# Mutational analysis of a minibinder against uroporphyrinogen-III synthase

The target is uroporphyrinogen-III synthase from Endozoicomonas.

Target sequence: MPDNSLNRIRALVTRPNPQGNRLAEHIQQQGGETLVLPMLEIRPLAETQAMRERVLQLDRYQKIIAISKHAAQYGLELIENYWPQLPVGQQWFAIGNTTRQTLARFDVSASCSDQGNDSESLLALDEFSSPEGQSILLIKGSGGRDFLEKALQQKGAQVDTLEVYQRLCPDYQPNQVRQQLSDHGINVILAGSGETIRNLCQHLPMSLLEHYRLVIPGQRVARQAKKLGFRQVYTATGADHAAMLSVLEKINDETSL

Starting binder sequence: DEEPERVRKLMKKLRKLYKKVKKGNKKGAEKIIEKFEENLPDMEEDYREHFKKLIDYIKELLK

Backbone model:
């Protein structure tokens, strides 16, 4: 029997591909309509001399932290160019479970916090309570917060970074985003992060955006969205597809949709 | 510029050797190591030092 639990949903999906297309497919399987316009592009950085120098010295680190699945993926791809087998005796950490799973695909067993998927949760692990004298490598994207690096340094660790990807706001034709939202009758926007929301605001004025229902993960992102001017903010339990779909089902049942 | 590409090609050969030796297949390993060692003097210092570390590790696996 066909599933029509989302038959009133016309969703803008802003997640980078291929995950954006996968979420769109799930929505369509439940009777909804979708428009996929990514509002974040993840681009691996070209290898530089500085990156090579850092990777050649990989064996000096006691602890290695990957702060995203992209850091894990692109970091290990780079490391494999110079290490036929990883150095022994190093302890690997992941910011969260998705990152841990990515590392596992490279046969790297990593620890992560069961209390959260952020820098604060990672820092609470016993392994980081007294890191004085240790050398720690942080694999990350360019830019962003330096909180984890500074916190570890304040605890006495020697922290180096390996930046392996960048985050970009995609460039669309003038008025393309506005016209496509109108042409597709979009009534709800799905966004996985505050950065995605800010990038969307680079393409559309808030006077237009404030009228859309916005589905986002977690209260931190919800506060950011409300501060920007969104009036109808719905908080999912997480950024995973099932959590997003669950909120869409509730929206589909609203009388005012 | 071209030197990193040569290093990557050599690393692919070294990876194949590591996999064979770890599975117990040591046939031809010493000759392959000798060829790597012959190429070391022409490399930049950081790469030369790095390859020496990797070769020493393989030699320990060979006993």
């Amino acid at each position: 029997m066909p599933d029509n639990s989302l038959n009133r949903i016309r969703a803008l999906v802003t997640r980078p591909n291929p995950q954006g297309n996968r979420l769109a497919e799930h929505i369509q399987q439940q009777g909804g309509e979708t428009l996929v316009l990514p509002m974040l592009e993840i681009r691996p950085l070209a290898e530089t001399q500085a990156m090579r120098e850092r990777v050649l010295q990989l064996d000096r680190y006691q602890k290695i932290i990957a702060i995203s699945k992209h850091a894990a993926q692109y970091g290990l791809e780079l490391i494999e160019n110079y290490w036929p087998q990883l150095p022994v005796g190093q302890q690997w950490f992941a910011i969260g479970n998705t990152t841990r799973q990515t590392l596992a695909r490279f046969d790297v067993s990593a620890s992560c916090s069961d209390q959260g998927n952020d820098s604060e949760s990672l820092l609470a692990l016993d392994e980081f309570s007294s890191p004085e004298g240790q050398s720690i490598l942080l694999i990350k994207g360019s830019g962003g917060r330096d909180f984890l690096e500074k916190a570890l340094q304040q605890k006495g660790a020697q922290v180096d970074t390996l930046e392996v990807y960048q985050r970009l706001c995609p460039d669309y034709q003038p008025n393309q985003v506005r016209q496509q939202l109108s042409d597709h009758g979009i009534n709800v926007i799905l966004a996985g992060s505050g950065e995605t929301i800010r990038n969307l605001c680079q393409h559309l004025p808030m006077s237009l955006l404030e009228h859309y229902r916005l589905v986002i993960p977690g209260q931190r992102v919800a506060r950011q969205a409300k501060k920007l001017g969104f009036r109808q903010v719905y908080t999912a339990t997480g950024a995973d597809h099932a959590a997003m779909l669950s909120v869409l089902e509730k929206i589909n049942d609203e009388t005012s949709l | 510029d071209e030197e990193p590409e040569r290093v990557r090609k050599l690393m692919k050969k070294l990876r194949k050797l590591y996999k064979k030796v770890k599975k117990g297949n040591k046939k031809g390993a010493e000759k392959i190591i000798e060829k790597f060692e012959e190429n070391l003097p022409d490399m930049e210092e950081d790469y030369r030092e790095h390859f020496k570390k990797l070769i020493d590790y393989i030699k320990e696996l060979l006993k």

Nothing here is measured experimentally: all structures and effects on binding are computational predictions.

1. Y18T/H50F/K53H ranks worse than the starting design, which remains the running best. The binder adopts a different pose. Its residue 18 leaves target Q85 and hydrogen-bonds to the backbone of N81 and Y82. F50 lacks the histidine's contact with target W83 and its bond to the Y82 backbone, and H53 loses the salt bridge to target D59. No single mutation can be blamed.

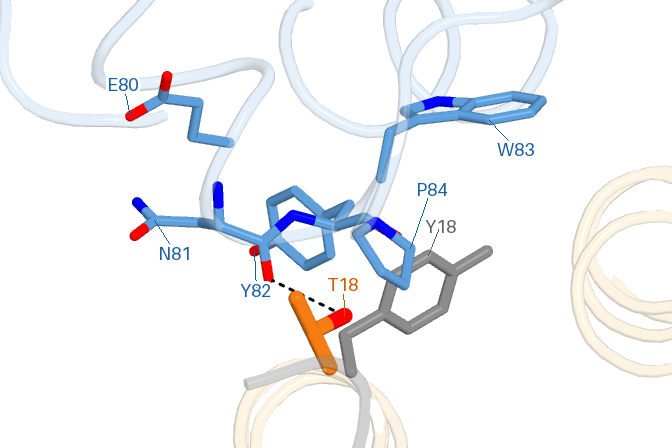
Y18T near target E80 to P84, with the old binder superposed on the new pose (old side chain gray, new orange, target residues blue). Each close-up shows one of several predicted models, with close polar atoms joined by dashes; the discussion ignores those that don't recur across predictions.

2. R8E/L14P/K53T scores far below the starting design, and no reliable complex is predicted. The mutations remove the positive charges that paired with target E47 and D59. Proline also replaces a leucine resting on target P84 and may distort the binder's first helix.

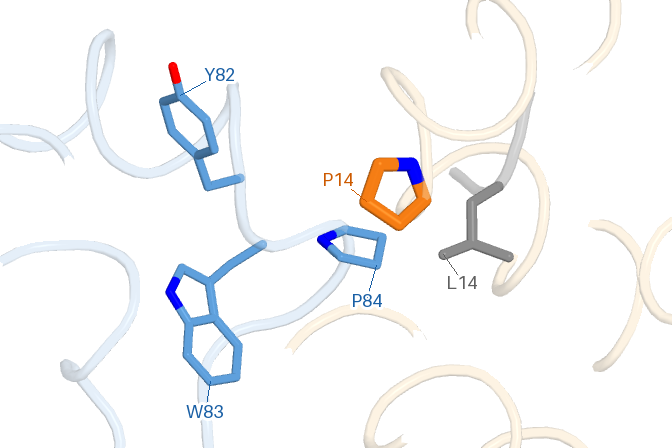
L14P, overlaid on the earlier pose, beside target Y82, W83 and P84.

3. M11I/R15Q/Y57F is predicted to be deleterious. I11 keeps the methionine's contacts with target Y82 and P84 but misses N81. Q15 lacks the arginine's hydrogen bonds to the target backbone at E80 and P84, while residue 57 stays peripheral. New contacts, including a bond from binder R8 to target Y82, apparently do not compensate.

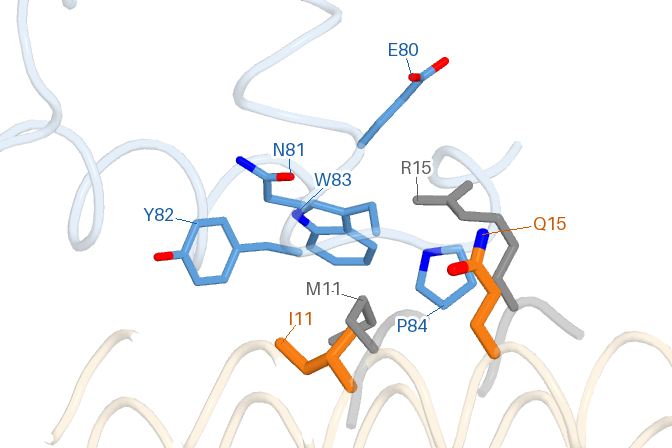
M11I and R15Q beside target E80 to P84.

4. R8V/M11R/R15V gives a large predicted loss. The binder cannot be placed with confidence, so its new contacts are unknown. Valines cannot reproduce the salt bridge to target E47 or the bonds to the target backbone, and R11 brings a charge where methionine lay against target N81, Y82 and P84.

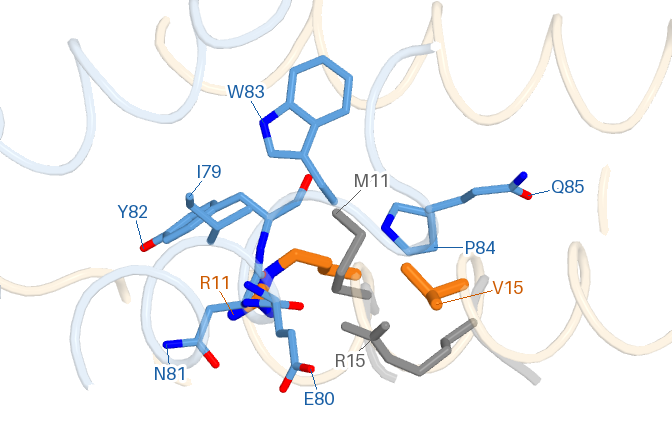
M11R and R15V, overlaid on the earlier pose, along target I79 to Q85.

5. With H50K alone, predicted binding is much weaker, and no dependable pose emerges. The binder's histidine, in helix 3, sits against target L56 and W83 and hydrogen-bonds to the Y82 backbone. A flexible, charged lysine is probably a poor substitute for a compact ring on this largely hydrophobic surface.

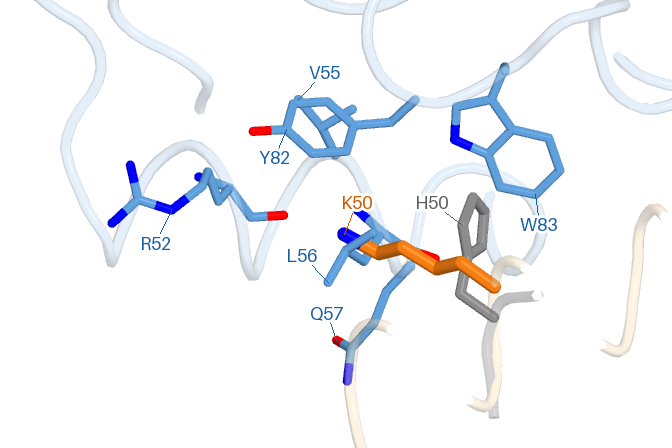
H50K, overlaid on the earlier pose, near target L56, Y82 and W83.

6. R8D scores below the running best. Arginine forms a salt bridge with target E47 and touches N81, whereas aspartate only grazes Y82 and may be repelled by E47. Binder P4 and V7 also lose their contacts with target R52 and Y82, suggesting that this end of helix 1 loosens.

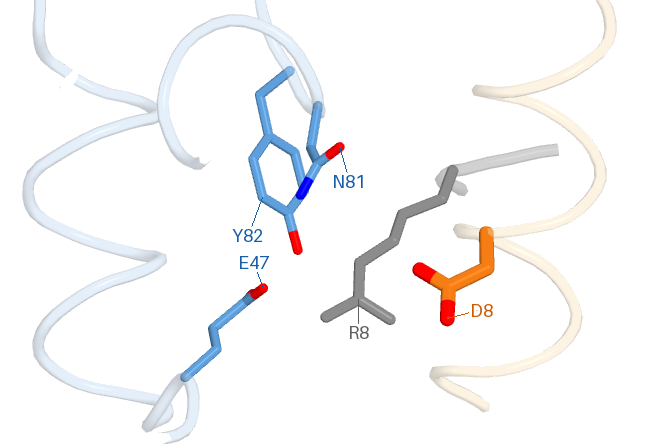
R8D with target E47, N81 and Y82.

7. M11T is predicted to be beneficial and becomes the running best. Threonine retains the contacts with target N81, Y82 and P84, adds W83, and hydrogen-bonds to the N81 backbone. A small side chain with a hydroxyl seems to suit this exposed stretch of backbone, even though binder R15 no longer lies against target E80.

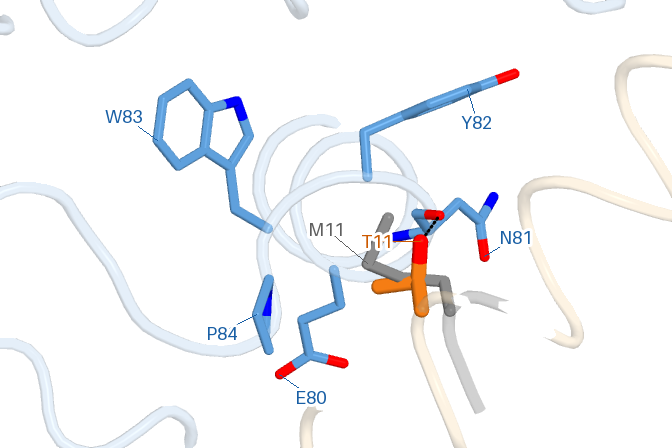
M11T beside target E80 to P84.

8. P4I/R8K/L54I ranks better than the M11T design, and all three mutations are carried forward with T11. K8 preserves the salt bridge to target E47, adds contact with Y82, and avoids the arginine's close approach to positively charged target R52. I4 still meets target R52, and I54 still covers target W83 and P84. Elsewhere, binder Y18 leaves target P84 and binder K22 loses its bond to Q85. Reduced repulsion is a plausible explanation, but no mutation is tested alone.

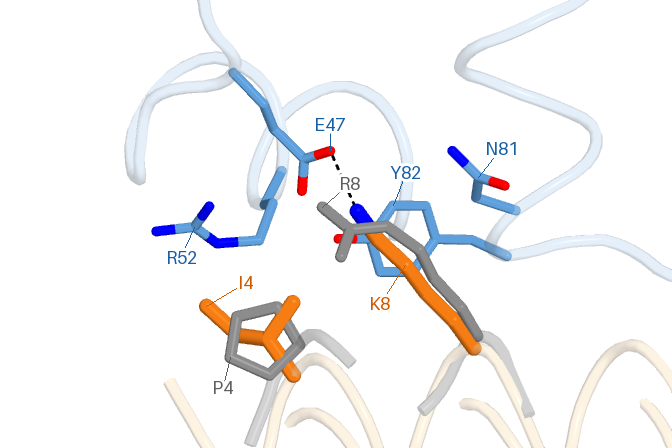
R8K and P4I with target E47, R52, N81 and Y82.

9. L14V/R15L/Y57H ranks far worse than the new running best. V14 and L15 both still touch target P84, but leucine cannot make the arginine's hydrogen bonds, now directed to the target backbone at E80 and W83. Residue 57 makes only glancing contact before and after.

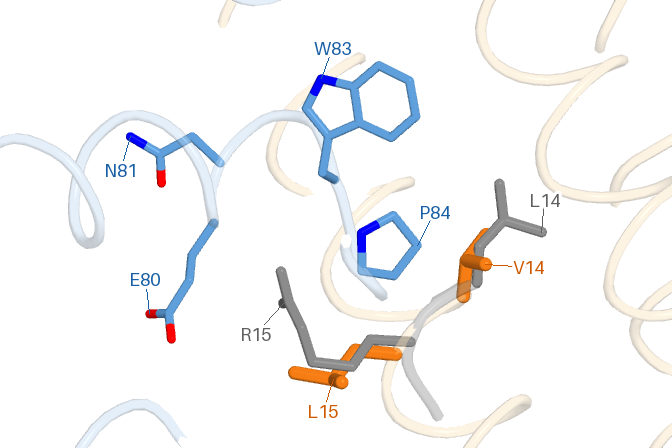
R15L and L14V with target E80, N81, W83 and P84.

10. R15L by itself gives a predicted loss. The same backbone bonds disappear, along with packing against target E80, which supports a polar role for binder R15. The loss is smaller than in variant 9, implying that L14V, Y57H or both add a cost there that the contacts do not explain.

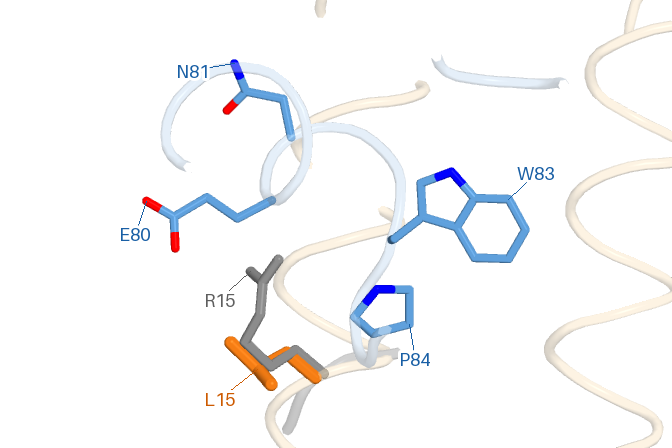
R15L with target E80, N81, W83 and P84.

11. For K8R/Y18L/I54A, predicted binding is weaker. R8 gains a hydrogen bond to target Y82 but again approaches R52. L18 trades the bond to target Q85 for contact with P84, and the small A54 no longer reaches target W83. Binder R15 also loses its bond to the W83 backbone. Any of these changes could contribute.

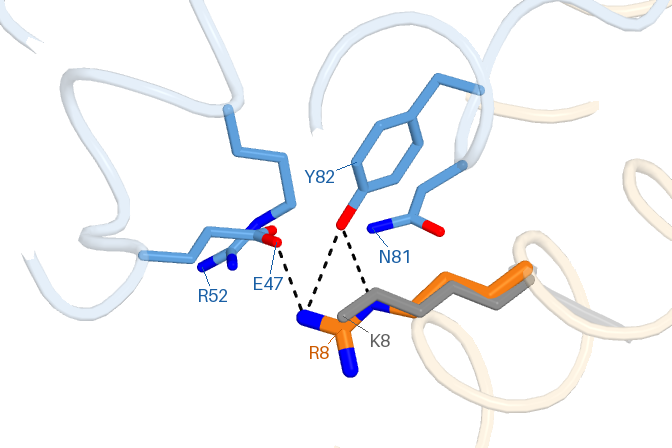
K8R with target E47, R52, N81 and Y82.

12. K8Y/L14Q/I54V is predicted to be strongly deleterious, leaving the binder's placement uncertain. Tyrosine cannot form the salt bridge to target E47, glutamine puts a polar group where leucine met target P84, and valine offers less surface to target W83. These costs may combine.

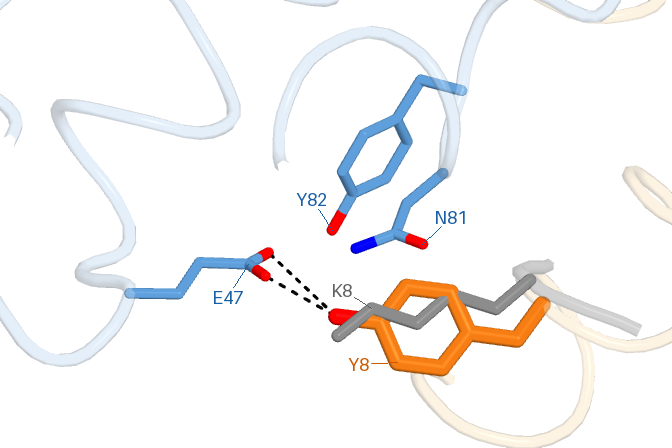
K8Y with target E47, N81 and Y82.

13. Y18F is predicted to be neutral and is not retained. Removing the hydroxyl eliminates a hydrogen bond to target Q85, but the ring stays against that residue and also reaches P84. Binder K22 now bonds to Q85, which may offset the change.

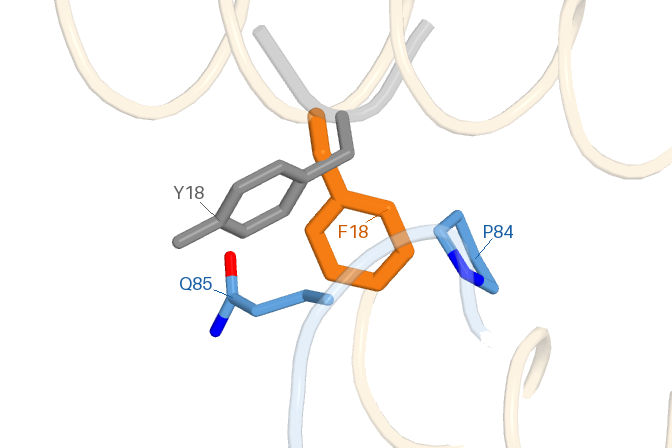
Y18F with target P84 and Q85.

14. K22N scores about level with the running best, which keeps its lysine. K22 has no persistent target contact in that design, whereas asparagine hydrogen-bonds to target Q85. The added bond brings no evident benefit, perhaps because it merely replaces bonds to water.

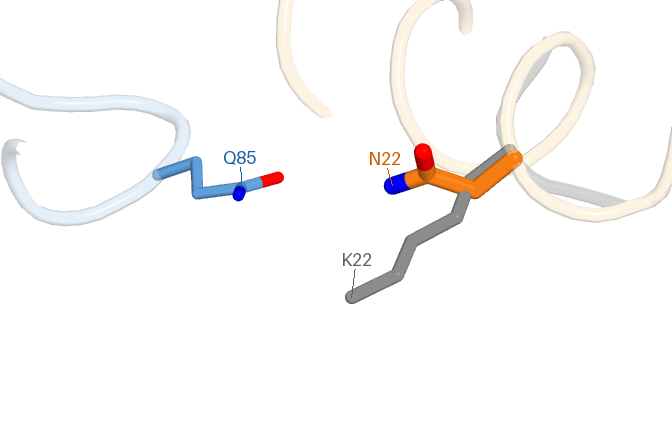
K22N with target Q85.

15. Y47Q ranks worse than the running best. The binder's tyrosine leans on target L56, while glutamine finds no lasting partner. The aromatic ring probably provides hydrophobic cover that a smaller, polar side chain cannot.

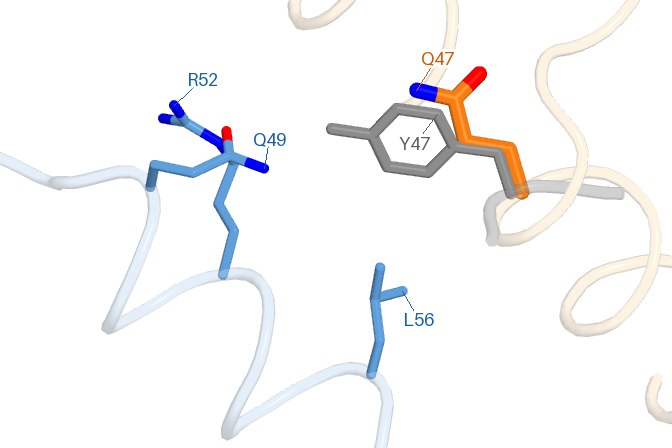
Y47Q with target Q49, R52 and L56.

The best design overall is variant 8, which carries P4I/R8K/M11T/L54I. It scores far above the starting design, and its interface is predicted with confidence.

Final binder sequence: DEEIERVKKLTKKLRKLYKKVKKGNKKGAEKIIEKFEENLPDMEEDYREHFKKIIDYIKELLK

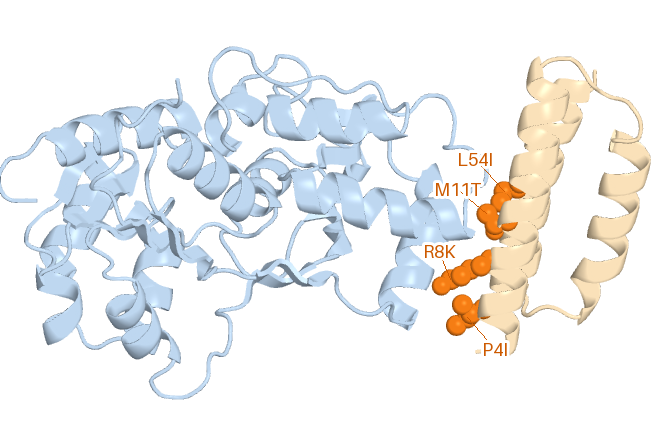
The final complex, with the target pale blue, the binder pale orange and side chains that differ from the start as orange spheres.

The predictions favor a binder that grips target residues E80 to Q85 through both packing and hydrogen bonds to the backbone. In binder helix 1, this means a small hydroxyl-bearing threonine at position 11 and a long hydrogen-bond donor, arginine, at 15. Position 8 favors a positive charge facing target E47, and lysine may be the better choice beside target R52. In binder helix 3, H50 combines ring packing with a bond to the target Y82 backbone, and Y47 covers target L56.

Hydrophobic bulk at binder positions 14 and 54, near target P84, and the K53 salt bridge to target D59 also appear favorable, although they are tested only in combinations. Positions 18 and 22 tolerate phenylalanine and asparagine, respectively. The predictions argue against an acidic residue at 8, leucine at 15, glutamine at 47, lysine at 50 and, probably, proline in the middle of helix 1.